# Side-chain swaps in a minibinder for molybdopterin converting factor

Target, a bacterial molybdopterin converting factor: MRILFINNAGTGYADHLEIGEGTTVEQFFKIKMPNQNEADYLIRVNRQPVSRDYIIQEGDRVTFTPQKIEGARDNKPVVICAKR

Starting minibinder, 94 residues: MSQKELIRFSEDEFYKLKKQKSPPTKEQLSNAIIRIFNMVAENVKPKYRSLIYLKGRNFLKIIALTSEKDLEDLLDDLDIGVHNVLYRAGSMLQ

Backbone model:
Amino acid sequence: MRILFINNAGTGYADHLEIGEGTTVEQFFKIKMPNQNEADYLIRVNRQPVSRDYIIQEGDRVTFTPQKIEGARDNKPVVICAKR
Amino acid sequence: MSQKELIRFSEDEFYKLKKQKSPPTKEQLSNAIIRIFNMVAENVKPKYRSLIYLKGRNFLKIIALTSEKDLEDLLDDLDIGVHNVLYRAGSMLQ
């Protein structure tokens, strides 16, 4: 099925994608954002916040928005620390 | 310009759009992105300029693919996304 994916994190991304039917928001997040926690993002489908169990539908607009970076290395794990 | 001054520049651009009476247009959002990323490109080491322009073009594509009804929500999302780019660009500055 075809969706519009928008990721406001990192370098930015927007395009149409083909994904498997029955894909949940949690599954899609894990594919697109490996080693990240979905709780650190606002995930919306068609402008509505959704649960991780939401099954993505044909033509959905799926948007990831990260938390704003405000300080260095407080209580949150940093992905770069997970390597070597 | 310093990383802090670039971040303030970005915050000021988005603040102007958040305060206007009407929802932002694609032109207004795109022009803000262009101004911010041109300013950043002028302040990074030369080897990072193409990367900065690439990031700017990616955010412009987000705007281009967003329908008019979603632009007000996009404004808040872009503010955060661009802020995080500028925060991480600190090591690239001249």

The site spans target strands and their adjoining loops. Binder helix 3 lies against the target's Leu4, Ile6 and the stretch from Thr11 to Asp15. Helix 4 runs past a positively charged patch of target Arg44, Arg47 and Arg61, then follows Thr65 and Pro66 into the loop containing Ile69.

All structures and binding effects here are computed, and would need experiments to confirm them. Each design is compared with the baseline, meaning the best design up to that point.

## Helix 4, from its middle to its end

What does Asp77Lys do in the middle of helix 4?

Result: Computed binding goes down sharply. Binder Asp77 forms a salt bridge with target Arg44, and both hydrogen-bonds to and rests against Thr65. The lysine design has no reliable bound position, probably because a positive charge now faces the arginine.

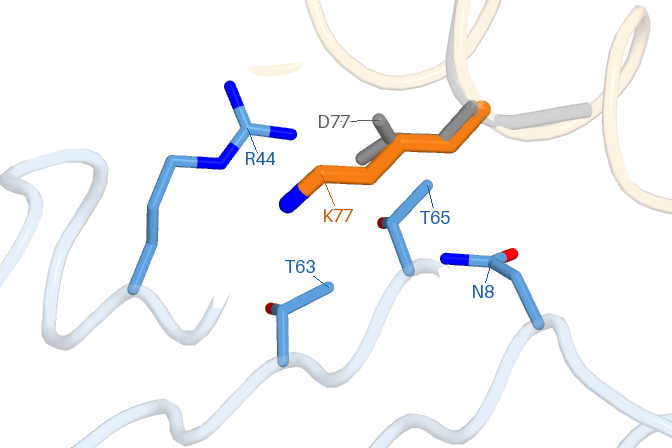
Asp77Lys laid onto the earlier pose, with the old side chain gray, the new one orange, and target Asn8, Arg44, Thr63 and Thr65 blue. Each close-up shows one of several predicted models, with close polar atoms joined by dashes; the text goes by what most predictions agree on, which may be fewer bonds.

How does Tyr87Ile fare, toward the end of the same helix?

Result: This design is a much poorer predicted binder. Binder Tyr87 lies against target Ile69, while the isoleucine design cannot be placed with confidence. Isoleucine is hydrophobic too, but it is shorter and branches next to the backbone, which may limit its reach.

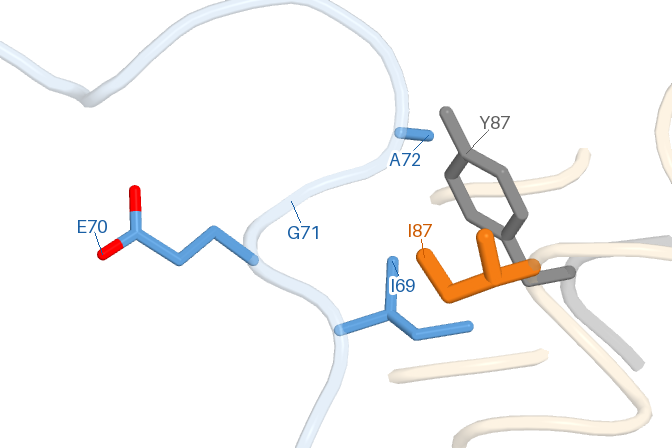
Tyr87Ile beside target Ile69, Glu70, Gly71 and Ala72.

And Tyr87Val?

Result: The swap is disfavored by the calculation. Valine still touches target Ile69, as tyrosine does, so keeping that contact is not sufficient. A short, branched side chain again seems a poor fit.

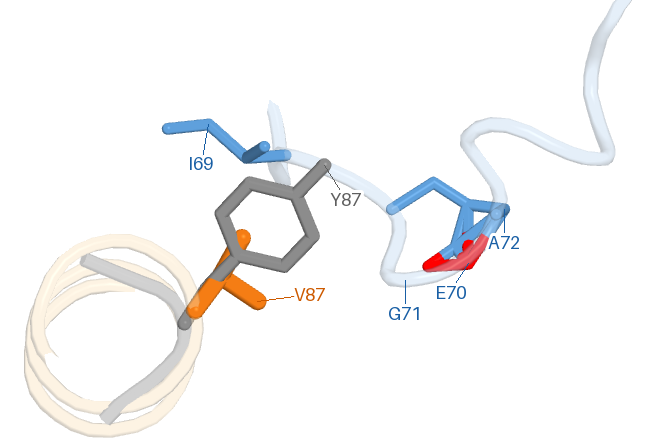
Tyr87Val with target residues Ile69 through Ala72.

## Around the target's Asn8 to Gly12 loop

What follows from Asn58Gln in helix 3?

Result: Affinity is expected to fall greatly. Binder Asn58 hydrogen-bonds to the backbone of target Thr11 and Gly12 and sits against Gly12. Glutamine gives no dependable pose. Its extra methylene may push the amide out of register with the loop.

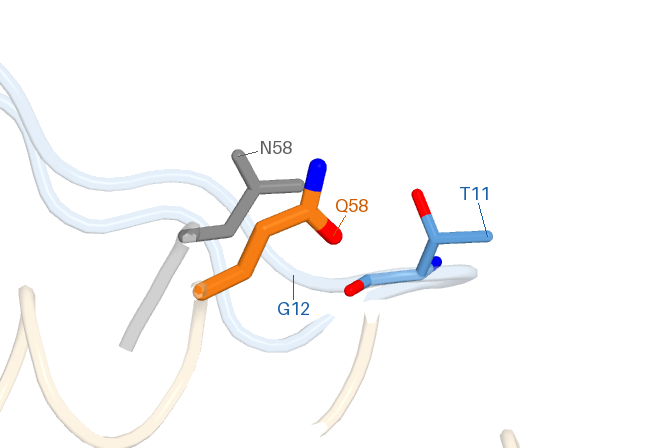
Asn58Gln next to target Thr11 and Gly12.

What about Lys55His, a turn earlier in that helix?

Result: The calculation strongly disfavors it. Binder Lys55 leans on target Thr11, and with histidine the binding arrangement becomes uncertain. A compact ring may be unable to stand in for lysine's long, flexible chain.

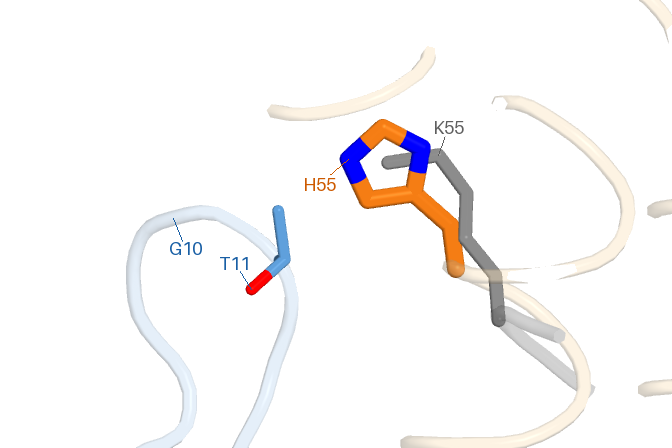
Lys55His near target Gly10 and Thr11.

Does Gly81Ala, in helix 4, make a difference?

Result: Computed binding goes down. Binder Gly81 only grazes target Asn8, and the alanine design yields no trustworthy complex. Alanine usually suits helices better than glycine, but there may be too little room here for its methyl group.

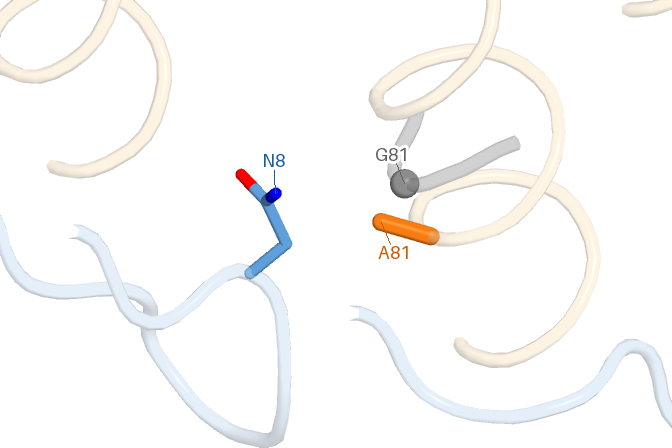
Gly81Ala beside target Asn8.

How does the binder respond to Ile62Thr in helix 3?

Result: It becomes a far poorer predicted binder. Binder Ile62 nestles against target Ile6, Gly12, Tyr13 and Ala14, whereas threonine leaves the docking unresolved. A smaller, more polar side chain probably covers this surface less well.

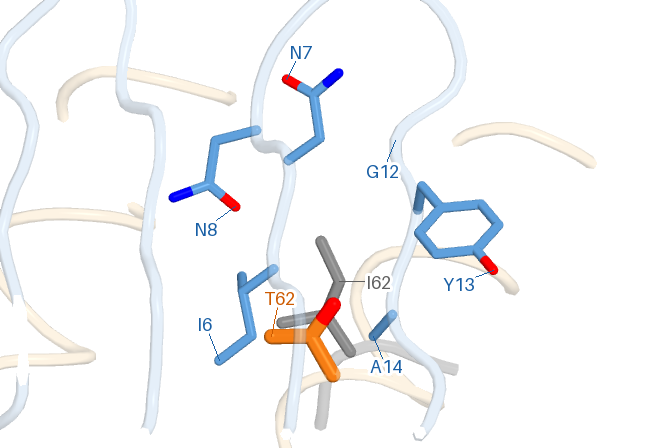
Ile62Thr among target Ile6, Asn7, Asn8, Gly12, Tyr13 and Ala14.

## The arginine patch and the target's loops

What happens with His83Tyr in helix 4?

Result: Computed binding drops steeply. Binder His83 lies along target Lys68 and hydrogen-bonds to the backbone of Ile69. No convincing pose emerges for tyrosine, whose polar group may sit too far out to make that bond.

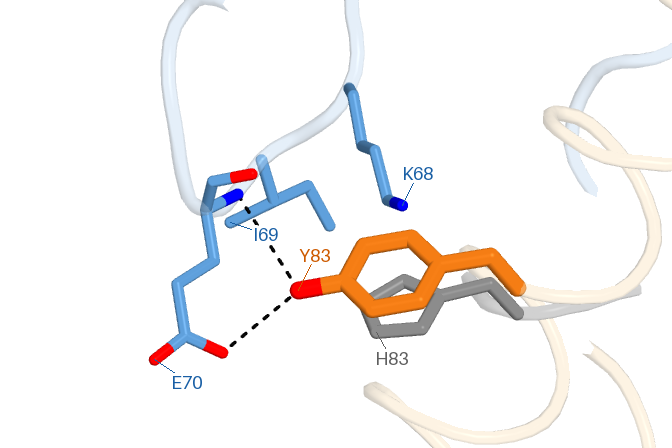
His83Tyr with target Lys68, Ile69 and Glu70.

What is the effect of Asp73Glu, earlier in helix 4?

Result: This is a far better predicted binder, and it becomes the baseline. Binder Asp73 forms a salt bridge with target Arg47. Glu73 instead pairs with Arg44 and Arg61 while resting against Arg44 and Arg47. The extra length seems to carry the same charge deeper into the patch.

Elsewhere, binder Phe59 gains contact with target Thr11 and Gly12, and binder Tyr15 with target Val79. Binder Ile80 and His83 lose touch with target Lys68, and His83 gives up its bond to the target's Ile69 backbone.

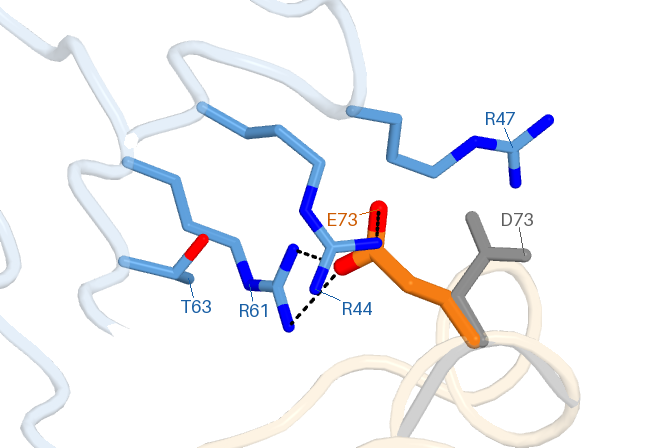
Asp73Glu, with the old binder laid onto the new pose, among target Arg44, Arg47, Arg61 and Thr63.

With Glu73 in place, how does Asn58Glu fare?

Result: It is heavily disfavored by the calculation. Asparagine bonds to the backbone of target Thr11 and Gly12, while the glutamate design has no reliable placement. Glutamate is longer and cannot normally donate a hydrogen bond from its side chain. Since glutamine also does badly, length is the likely shared problem.

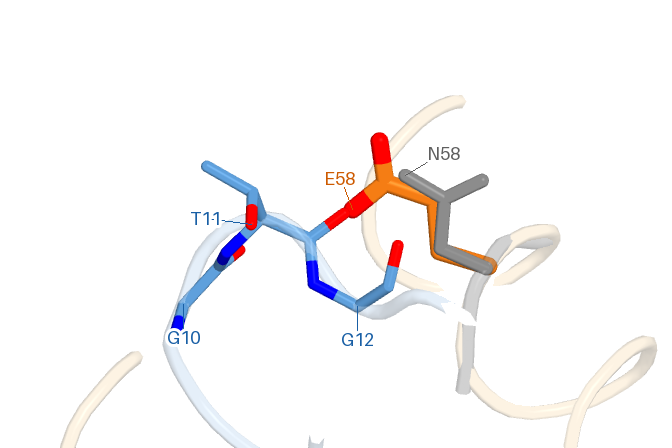
Asn58Glu beside target Gly10, Thr11 and Gly12.

What does Tyr87Met do on this baseline?

Result: Computed binding goes up, and Met87 is carried forward with Glu73. In the Glu73 baseline, binder Tyr87 rests on target Glu70 and Gly71. Methionine settles against Ile69 instead, and its long, unbranched chain may adapt to the loop better than isoleucine or valine, though those swaps are made on the starting design.

Binder Ile80 and His83 regain target Lys68, and His83 again bonds to the Ile69 backbone. Both stop packing against Ile69, and binder Tyr15 leaves target Val79.

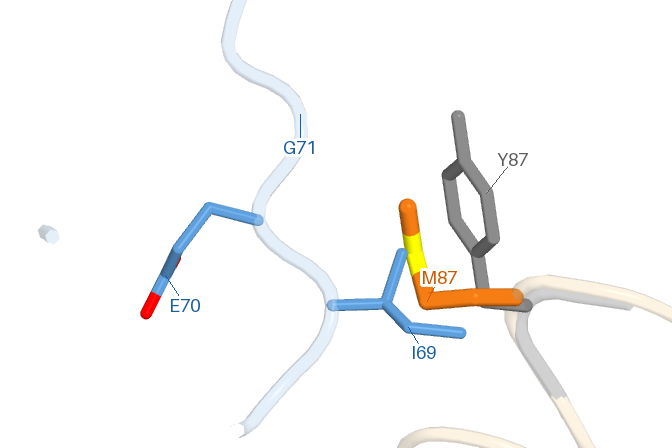
Tyr87Met, with the old binder laid onto the new pose, near target Ile69, Glu70 and Gly71.

How does His83Arg compare?

Result: It is expected to reduce affinity greatly. Histidine touches target Lys68 and bonds to the Ile69 backbone, but the arginine design cannot be docked with any certainty. Like tyrosine, arginine may be too large for that geometry, and its charge could also be unwelcome beside Lys68.

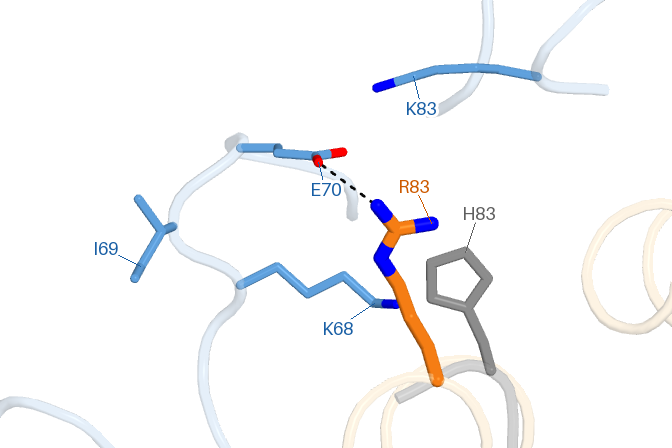
Binder swap His83Arg with the target's Lys68, Ile69, Glu70 and Lys83.

What comes of Ile80Thr in helix 4?

Result: The design is a much poorer predicted binder. Binder Ile80 covers target Thr65, Pro66 and Lys68. Threonine keeps Thr65 and Lys68 but misses Pro66, suggesting that this baseline relies on the fuller nonpolar contact.

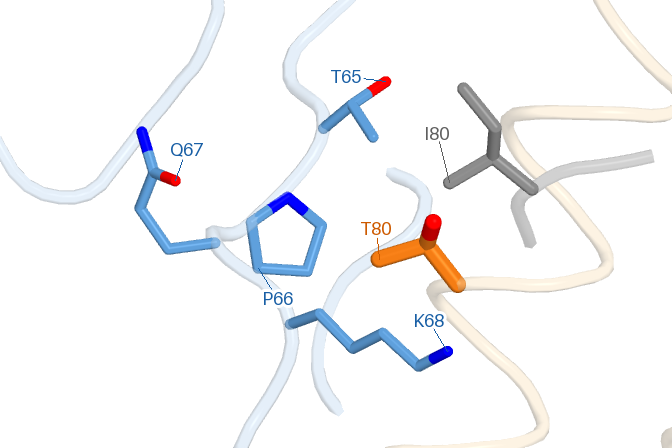
Ile80Thr against target Thr65, Pro66, Gln67 and Lys68.

## The target-facing sides of helices 3 and 4

What does Phe59Arg do in helix 3?

Result: The calculation strongly favors it, and Arg59 joins Glu73 and Met87 in the baseline. Binder Phe59 simply rests on target Gly12, whereas arginine hydrogen-bonds to the backbone of Asn8, Gly10 and Thr11. A glycine-rich loop leaves backbone carbonyls accessible, which plausibly suits arginine's spread of donors. Binder Ile62 loses its contact with target Gly12 along the way.

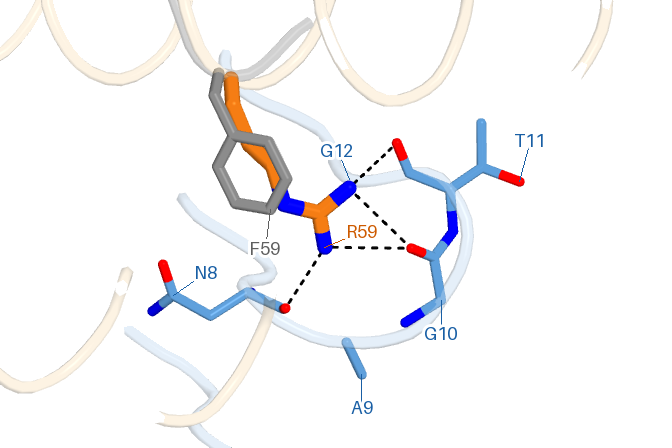
Phe59Arg beside target residues Asn8 through Gly12.

How does Ile80Thr fare with Arg59 present?

Result: Computed binding is essentially unchanged, and the baseline keeps Ile80. Threonine again touches target Thr65 and Lys68 and misses Pro66, so the local contacts do not explain the different outcome. Perhaps the hold provided by binder Arg59 makes this packing less critical. The cost of a swap can depend on the rest of the design.

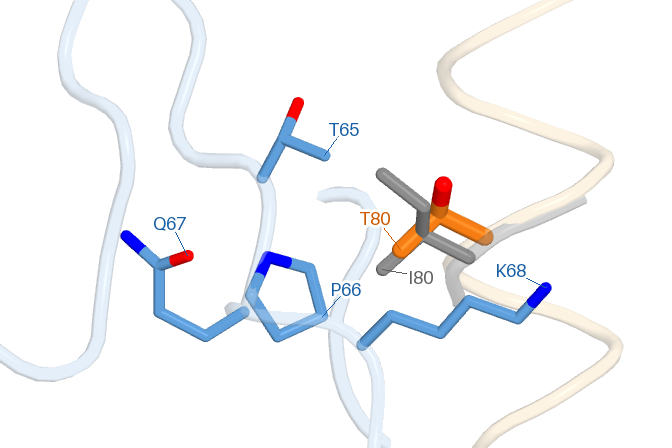
Ile80Thr with target residues Thr65 through Lys68.

What about Arg59Leu?

Result: Predicted affinity falls a long way. Arginine's bonds to the backbone of target Asn8, Gly10 and Thr11 disappear, and leucine finds no lasting contact. Binder Leu54 also loses target Thr11, and binder Ile80 loses target Pro66. Together with phenylalanine, this suggests that position 59 benefits more from hydrogen-bond donors than from hydrophobic bulk.

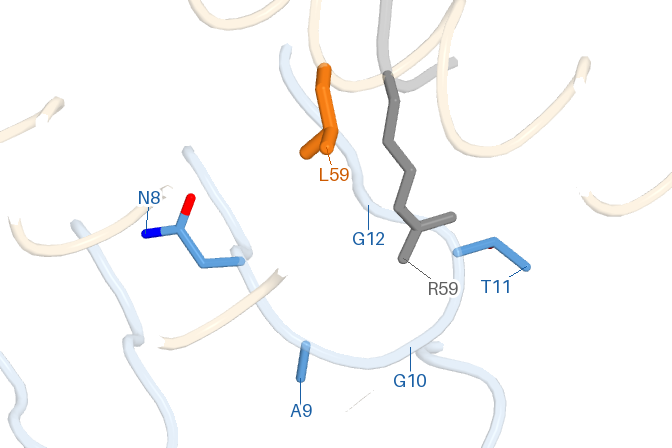
Arg59Leu near target Asn8, Ala9, Gly10, Thr11 and Gly12.

What is the effect of Leu74Lys in helix 4?

Result: It makes a poorer predicted binder. Binder Leu74 only brushes target Asn8, but lysine brings a positive charge close to target Arg61. Repulsion is the likely cost, and a new contact between binder Lys61 and target Ala14 does not make up the loss.

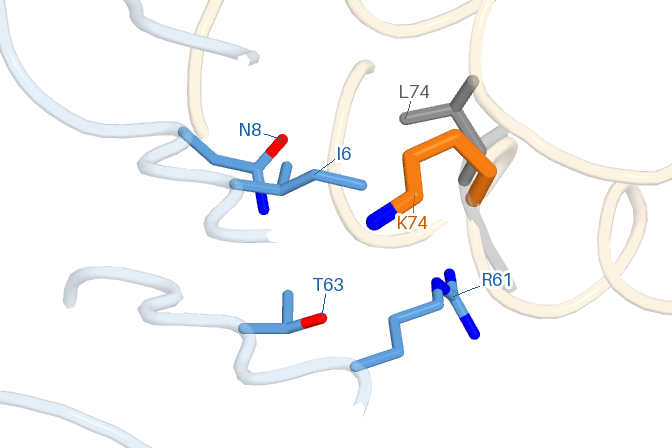
Leu74Lys among target Ile6, Asn8, Arg61 and Thr63.

How does Met87Arg compare with the baseline?

Result: Predicted binding stays about level, and Met87 is kept. Arginine lies against target Ile69 as methionine does, and adds a hydrogen bond to the Gly71 backbone without a clear gain. A long, flexible stem may matter more here than the group at its tip.

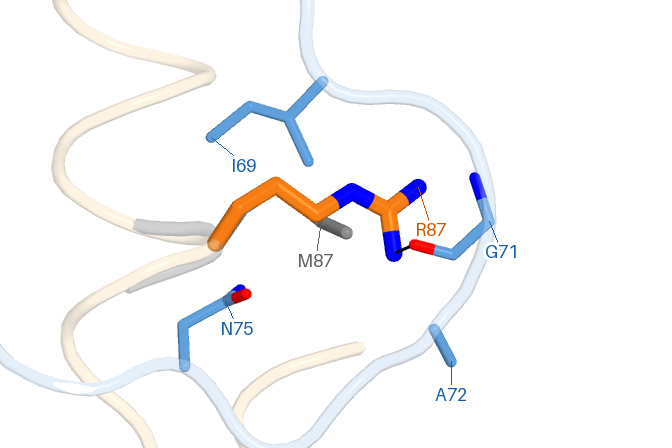
Met87Arg, with the old binder laid onto the new pose, near target Ile69, Gly71, Ala72 and Asn75.

## The whole interface

The best design overall is Phe59Arg/Asp73Glu/Tyr87Met. It is a far better predicted binder than the start, and its interface is modelled with confidence.

Its sequence: MSQKELIRFSEDEFYKLKKQKSPPTKEQLSNAIIRIFNMVAENVKPKYRSLIYLKGRNRLKIIALTSEKDLEELLDDLDIGVHNVLMRAGSMLQ

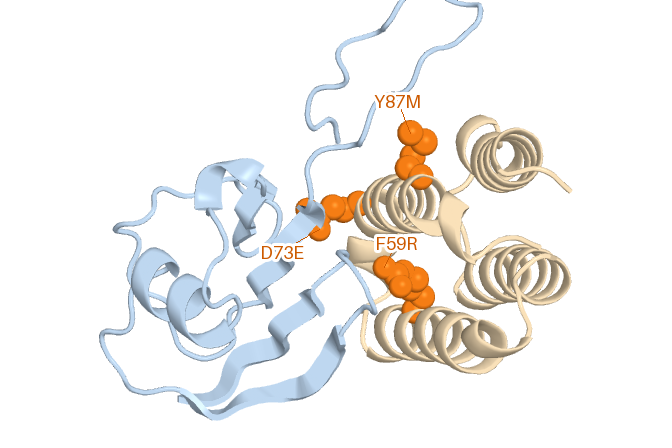
The final complex, with the target pale blue, the binder pale orange and the Phe59Arg/Asp73Glu/Tyr87Met side chains as orange spheres.

At the target's arginine patch, the predictions favor acidic binder residues: Asp77 and the longer glutamate at 73, alongside the modelled salt bridges of Asp70. They disfavor lysine at 74 or 77.

At the target's Asn8 to Gly12 loop, they favor binder side chains that bond to backbone, namely a short asparagine at 58 and arginine, over phenylalanine or leucine, at 59. Nearby in the binder, they prefer lysine to histidine at 55, glycine to alanine at 81, and nonpolar isoleucine to threonine at 62.

Along the target's Thr65 to Gly71 stretch, they favor a compact histidine at binder position 83 over tyrosine or arginine. Isoleucine is the safer choice at 80, since threonine is tolerated only in the design with Arg59. At 87, they favor a long, flexible methionine or arginine, with short, branched side chains best avoided.